# Shaping a nanobody against 4-carboxymuconolactone decarboxylase

An arginine near the C-terminus is the most distinctive residue of the site considered here on 4-carboxymuconolactone decarboxylase. Like any arginine, it combines a charged, hydrogen-bonding tip with a long stem that other side chains can lie against. All structures and binding outcomes below were computed, and none was measured.

Target sequence: MPPPKRDRWRETVDRDRRASSTLLRVTQGNSTDDRPTTRAERYEHGRAVFGAVNEAAPGAIAEALADVSPELEHQISAWAYGEMYARPHLEPRDRQLVTLGMLAALGGCEAQLDIHVGTALDVGLTPREIVEALLQSAVYCGFPRALNATAVAKEVFGRRGLLPVE

Starting nanobody: QVQLVESGGGLVQPGGSLRLSCAASGFTSDHVAMGWYRQAPGKQRELVARFASEDNINYADSVKGRFTISGDNAKNTVYLQMNSLKPEDTAVYYCNADEYDTERIFRYYDYWGQGTQVTVSS

Structure prediction before any mutation:
């Protein structure tokens, strides 16, 4: 099997200001003149918002759903990311905290929790902050759901070399 | 199958520079995210730099402004340029990659290199 071609790896100068400003710019968005109005434009905007958080995930999800429910992937990208996560007034990290609490409370969302714990780390949340959000969820969803969510977080932290939690 | 090979470590004086490279091979998809971690003796492994996208690169606070992550798609390689090195940067540096599964939704596989030693001392 030939080695896979990488998506866009480019030499990139990191700037804390630039990275944070870019995510904010994408999520607070477009002027009214730039707003996507077609289904295709909404999708491309959503893919850009999604990819700004995690470059590798959008394409993998699109490919995984392509032969069974491409519409589900479309809605994840265009609506969940392009219209909901792109809304102003909450920072990307704050949106992830809300998402983690909801997924923990639903239960049965361990795969989604795995990705979103990773995304939370990527947008600047610490392992301690993530653990605190999952702990707080127990007030409303009980110990079994909080334990299950915490177990997922532990697996993600372990894979990233972030244990023990400080 | 998947292999990550780090190189470029070594001994350097405080204030010096090193450039780490990680040569990657064996991925089955194009959906891979890469980063650098380090582990000093007796300490837990910590994130150094993670490339989530061109617009979302995370650096540890202790290295911001001094370290830069970059990549070369043609060589399937990720780099860490380390400038203004300090004794507290002494650690084993590991390359990491997450390969996202294109058949299992929300699944990915972690891969780690064997590590390269960076020592900063006078």
């Amino acid at each position: 099997m030939p080695p896979p071609k990488r998506d866009r790896w480019r030499e990139t100068v990191d700037r804390d200001r630039r990275a944070s400003s870019t995510l904010l710019r994408v999520t607070q968005g477009n002027s009214t003149d730039d707003r996507p109005t077609t289904r295709a434009e909404r999708y491309e905007h959503g893919r850009a918002v999604f990819g700004a958080v995690n470059e590798a995930a959008p394409g993998a999800i699109a490919e995984a759903l392509a032969d069974v429910s491409p519409e589900l992937e479309h809605q994840i990208s265009a609506w969940a990311y392009g219209e909901m996560y792109a809304r102003p007034h909450l920072e990307p990290r704050d949106r992830q905290l809300v998402t983690l609490g909801m997924l923990a409370a639903l239960g049965g969302c361990e795969a989604q929790l795995d990705i979103h714990v990773g995304t939370a780390l990527d947008v600047g949340l610490t392992p301690r902050e993530i653990v605190e959000a999952l702990l707080q969820s127990a007030v409303y969803c009980g110990f079994p759901r909080a334990l299950n969510a915490t177990a997922v977080a532990k697996e993600v932290f372990g894979r990233r070399g972030l244990l023990p939690v400080e | 199958q998947v292999q990550l090979v780090e190189s470029g470590g070594g001994l350097v004086q405080p204030g010096g520079s090193l450039r780490l490279s990680c040569a990657a091979s064996g991925f089955t998809s194009d959906h891979v995210a890469m980063g650098w971690y380090r582990q000093a003796p007796g300490k837990q492994r910590e994130l150094v730099a993670r490339f989530a996208s061109e617009d979302n690169i995370n650096y540890a606070d202790s290295v911001k402004g001094r370290f830069t992550i970059s990549g070369d798609n043609a060589k399937n390689t990720v780099y860490l340029q380390m400038n203004s090195l300090k004794p507290e940067d002494t650690a084993v540096y590991y390359c990491n990659a997450d390969e996202y599964d294109t058949e299992r939704i929300f699944r990915y596989y972690d891969y780690w290199g064997q590590g390269t030693q960076v020592t900063v001392s006078s």

Numbering is sequential along each chain rather than by an antibody scheme, and residues are the binder's unless labelled as the target's. Each candidate was made from, and compared with, the best design so far, called the reference.

1. Y59E replaced a CDR2 tyrosine whose contacts were unknown, because the starting design could not be placed reliably on the target. Predicted affinity held about level, and the start remained the reference. E59 found no consistent partner, which may explain why the new charge mattered little.

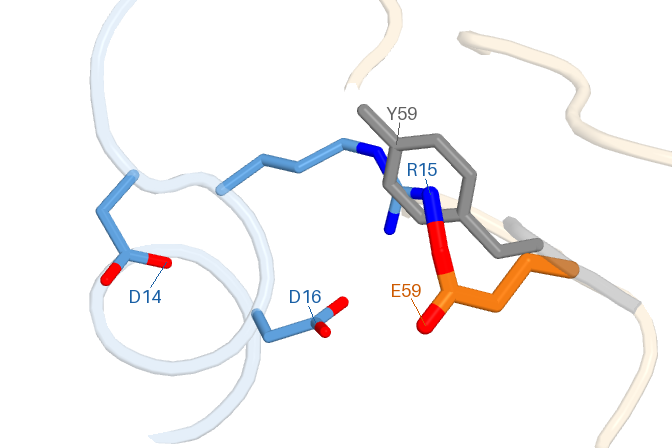
Y59E near target D14, R15 and D16, with the old side chain in gray, the new in orange and target residues in blue. Dashes in these pictures mark polar contacts in a single prediction; some don't hold up in repeat predictions, and the text doesn't count them.

2. S29F/S53I exchanged serines in CDR1 and CDR2, neither with known contacts, for hydrophobic residues. The candidate underperformed in silico and was dropped. Its placement was still uncertain, so no contact explained the loss.

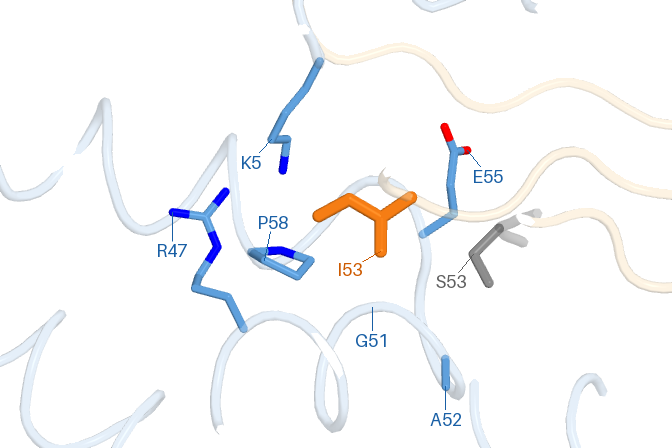
S53I with target G51, A52, E55 and P58 among its neighbours.

3. Y100A/T102K removed a ring and added a positive charge in the still unplaced CDR3. Predicted affinity fell, and the reference stayed. No dependable pose emerged, and the two effects could not be separated.

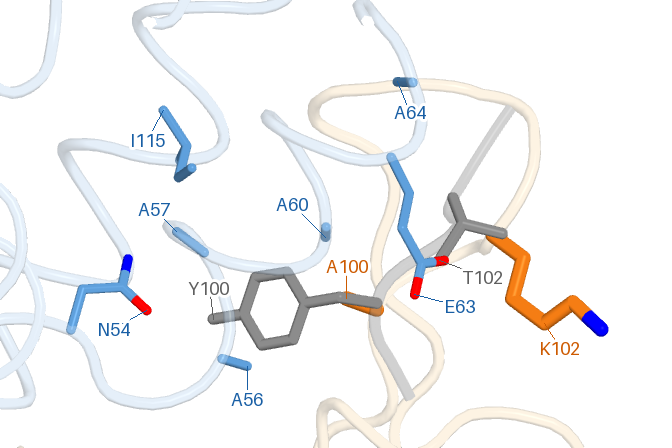
Y100A/T102K beside target N54, A56, A57, A60, E63, A64 and I115.

4. N58M/F106P changed a CDR2 asparagine and a CDR3 phenylalanine, again without known partners. This pair also underperformed in silico and was discarded. The binding geometry remained unresolved, leaving the cause open.

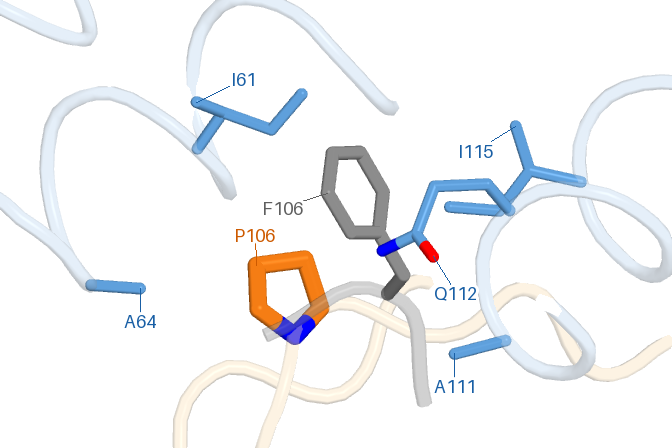
F106P amid target I61, A64, A111, Q112 and I115.

5. I105P put proline in place of a CDR3 isoleucine with no assignable contacts. The modelled interface improved greatly, and the candidate became the reference. The nanobody now took a defined position, with P105 against target A64. Proline restricts the backbone, so it may have held the loop in a shape suited to this helix while offering a compact nonpolar surface.

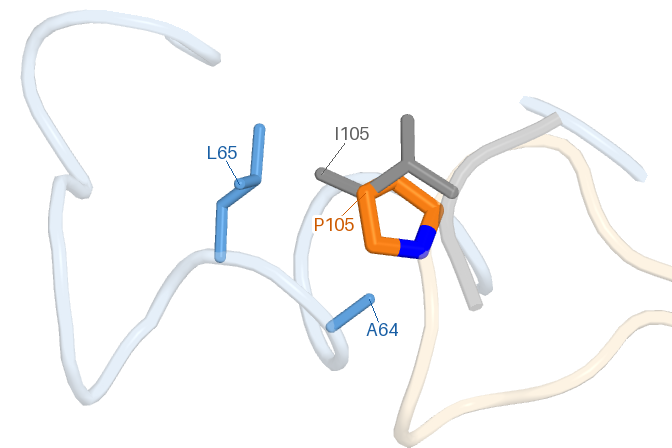
I105P next to target A64 and L65.

6. A33I/R107Y altered CDR1 A33, which grazed target A56, and CDR3 R107, which grazed target A111. Predicted affinity rose, and both substitutions were carried forward. I33 rested against target N54 and A56, and Y107 against target A111. Elsewhere, H31 gained contact with target A56, and F51 with target E55. Fuller coverage of the target's alanines probably helped, although neither substitution was tested alone.

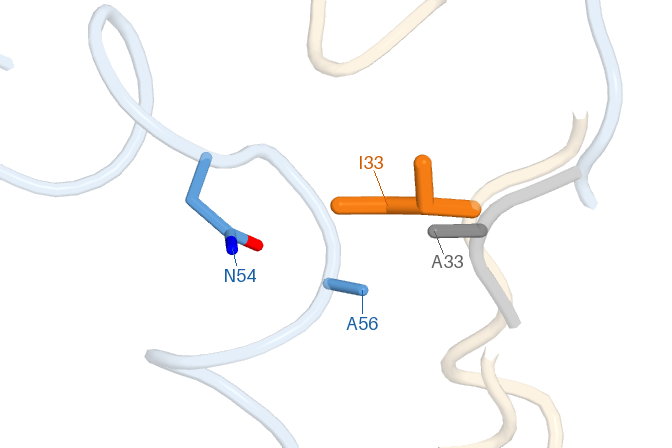
A33I beside target N54 and A56.

7. Y100R replaced a tyrosine that hydrogen-bonded to target N54 and lay against target A56, A57 and I115. The modelled interface deteriorated severely, so Y100 was retained. The variant had no reliable pose. A flexible, charged arginine was probably a poor replacement for a ring that covered a nonpolar patch and also supplied a hydrogen bond.

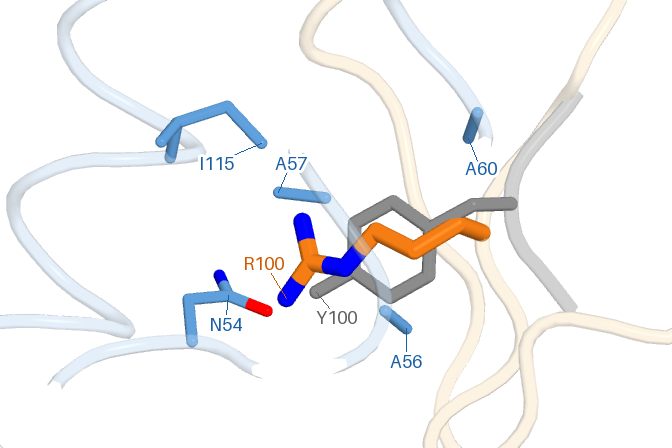
Y100R among target N54, A56, A57, A60 and I115.

8. I57D introduced an acid at a CDR2 position that only brushed target T12. The candidate underperformed in silico and was set aside. In a shifted pose, D57 merely skimmed target R10, R50 traded packing against target R160 for target D122, and F51 and S53 lost target E55. The cost may have come from this wider rearrangement, since the local contacts explained little.

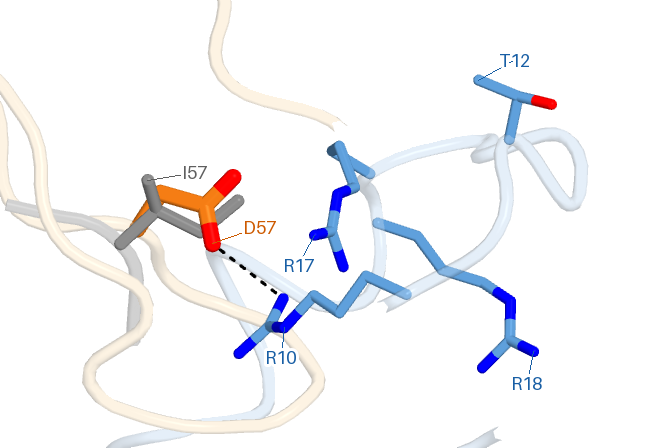
I57D with target R10, T12, R17 and R18.

9. A52P/D98E changed CDR2 A52, whose backbone hydrogen-bonded to that of target E55, and CDR3 D98, which had no lasting contact. The pair outperformed the reference in silico and replaced it. As the pose adjusted, P52 kept the backbone bond, and both it and R50 met target D122. N73 reached target E55 as F51 left it. E98 still had no steady partner, making proline the likelier contributor, though its effect was not isolated.

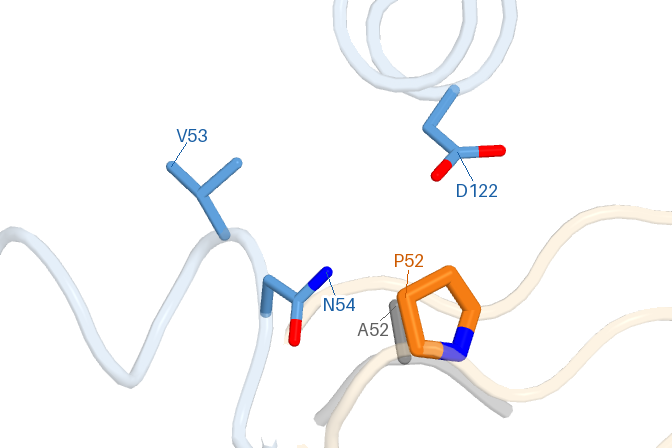
A52P near target V53, N54 and D122.

10. D101S removed a CDR3 charge that lay in glancing contact with target A60. The modelled interface was about as good as before, and the reference stood. S101 lightly touched target A60 and A64, while D55 lost contact with target A52. This marginal position seemed to tolerate either small polar residue.

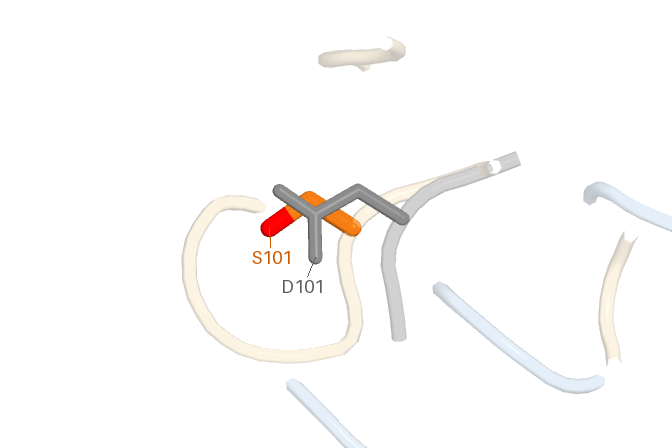
D101S, with no target residue close enough to be drawn.

11. N58G deleted a CDR2 side chain that hydrogen-bonded to the backbone of target D122. Predicted affinity fell steeply, and N58 stayed. G58 made no stable contact, and the binder moved, losing both the L47 backbone bond and the R50 packing with target R160. New contacts at target N54, G161 and P164 did not compensate. The asparagine probably helped fix the binder's orientation, and glycine may also have loosened the backbone.

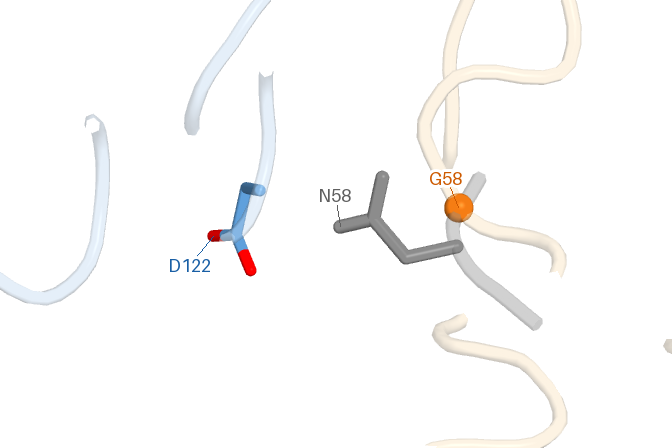
N58G beside target D122.

12. Y108I replaced a CDR3 tyrosine that hydrogen-bonded to target D114 and R159 and leaned on target D114 and I115. The modelled interface deteriorated, and the substitution was rejected. I108 scarcely reached target D114 and R159. The pose shifted, separating Y107 from target A111 and breaking the L47 bond to target R160, although E98 gained a salt bridge to that arginine. Isoleucine apparently lacked the reach and polar tip that this charged patch favoured.

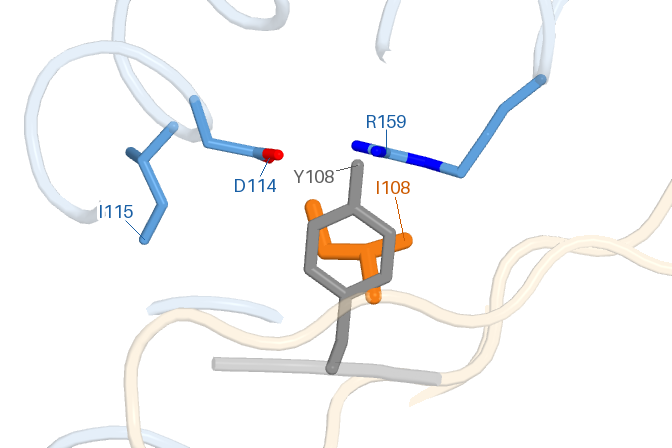
Y108I with target D114, I115 and R159.

13. I33E placed a carboxylate where isoleucine had covered target A56. The candidate underperformed in silico by a wide margin and was not kept. It could no longer be positioned with confidence. Pressing a charge against an alanine methyl group would cost hydration with little in return, a plausible cause of the loss.

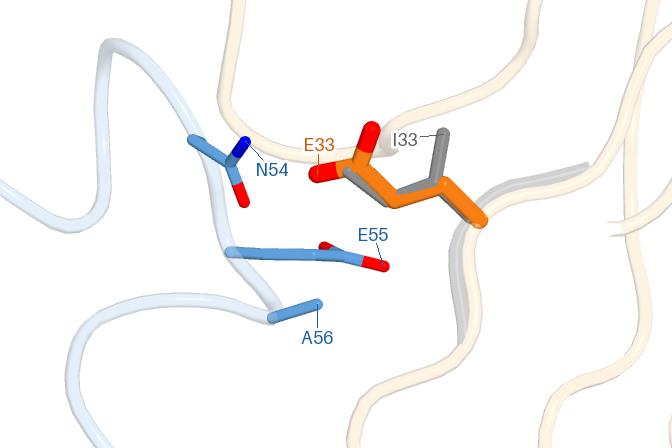
I33E near target N54, E55 and A56, with the variant laid onto the earlier design's pose.

14. P52Y/N58H enlarged two residues that engaged target D122, the proline by packing and the asparagine by a hydrogen bond. P52 also shared a backbone bond with target E55. Predicted affinity fell sharply, leaving the reference unchanged. In the altered pose, Y52 lay against target E55 and A56 without that bond, H58 had no regular partner, and R50 lost its packing with target D122 and R160. Either ring may have been too bulky for the earlier arrangement.

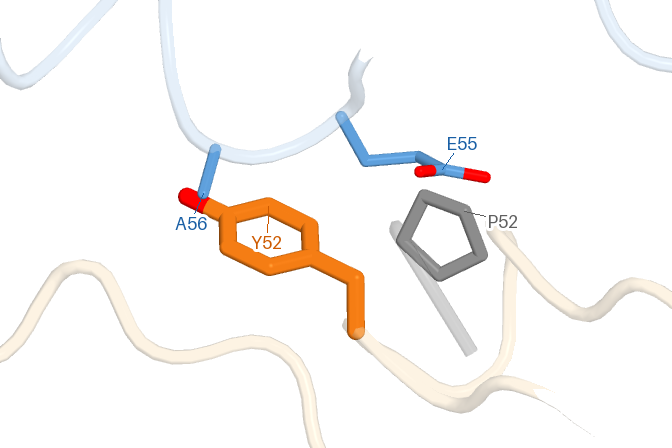
P52Y beside target E55 and A56, with the old binder laid onto the new pose.

15. N56Y exchanged a CDR2 asparagine that hydrogen-bonded to the backbone of target V53. The modelled interface improved, and this candidate became the reference. Y56 gave up the bond but spread across target A52, V53 and V123. Covering these nonpolar side chains was probably worth more than the polar contact it replaced.

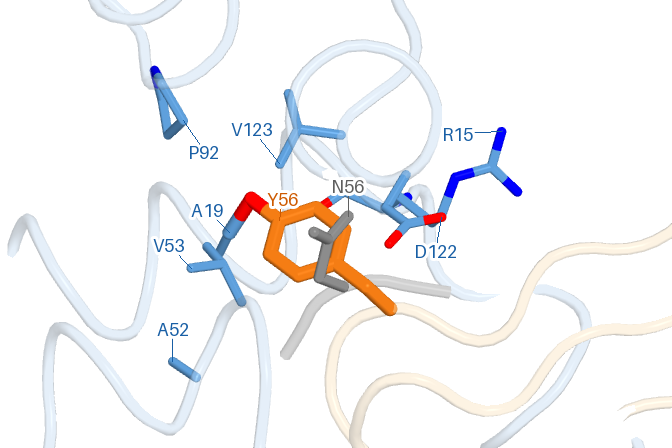
N56Y with target A52, V53, D122 and V123 among the surrounding residues.

16. Y100P/F106G removed two CDR3 rings. Y100 had engaged target N54, A56, A57 and I115, while F106 had nestled among target I61, A111, Q112 and I115. A large fall in predicted affinity followed, and both rings were retained. The variant had no trustworthy pose. Lost nonpolar packing and an altered loop shape were both plausible causes, and the share of each substitution was unknown.

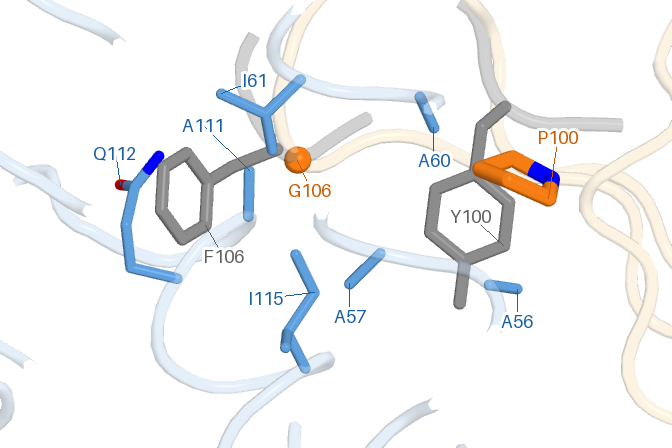
Y100P/F106G amid target A56, A57, A60, I61, A111, Q112 and I115.

17. I33T/P52K changed the isoleucine over target A56 and the proline that engaged target E55 and D122. The modelled interface deteriorated greatly, and the reference held. T33 only grazed target A56, whereas K52 preserved the proline's contacts. The pose moved, and Y37, L47 and R50 lost contacts with target R160, which instead formed a salt bridge with E98. Thinner packing at position 33 or lost rigidity at position 52 could have prompted the move.

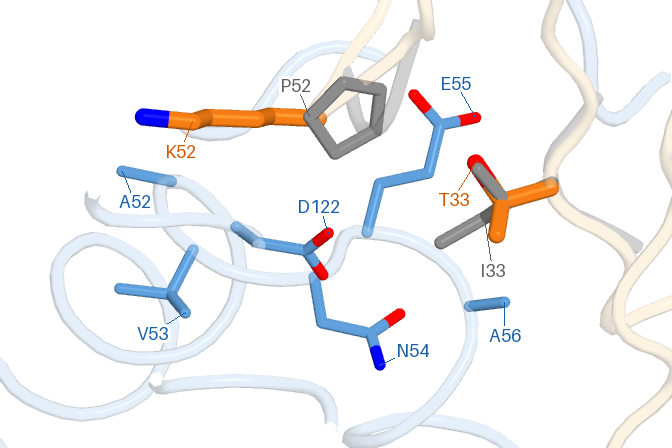
I33T/P52K near target N54, E55, A56 and D122, with the old binder laid onto the new pose.

The best design overall was candidate 15, which carried A33I/A52P/N56Y/D98E/I105P/R107Y. It far outperformed the start in silico and had a confidently predicted interface.

Final nanobody: QVQLVESGGGLVQPGGSLRLSCAASGFTSDHVIMGWYRQAPGKQRELVARFPSEDYINYADSVKGRFTISGDNAKNTVYLQMNSLKPEDTAVYYCNAEEYDTERPFYYYDYWGQGTQVTVSS

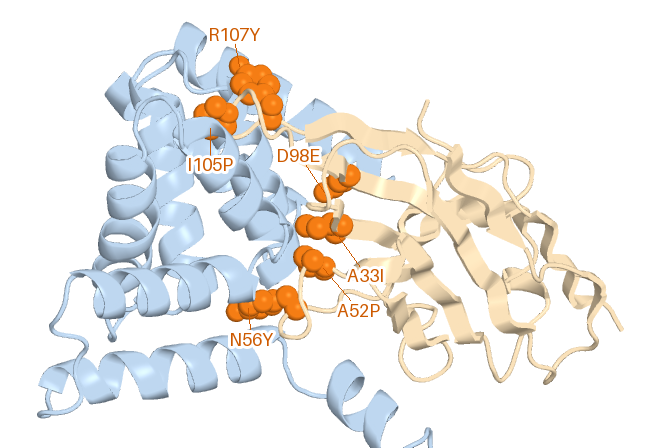
The final complex, with the target in pale blue, the binder in pale orange and side chains that differ from the start as orange spheres.

The predictions favoured nonpolar cover for the target's helices: isoleucine at binder position 33 over target A56, tyrosine at 56 over target V53 and V123, and proline at 105 against target I61, A64 and L65. Rings at 100, 106, 107 and 108 covered the surface around target A111 and I115, with the tyrosines at 100 and 108 adding hydrogen bonds. The evidence for F106, Y107 and P52 came only from paired substitutions.

On the polar side, the predictions favoured a compact residue at 52 and asparagine at 58 beside target D122. R50 formed a salt bridge to that aspartate, D110 formed one to target R159, and Y37, L47 and R50 gathered around target R160. The changes to avoid, by these predictions, were an acid at 33, loss of tyrosine at 100 or 108, removal of the amide at 58, and substitutions that pulled L47 or R50 away from target R160.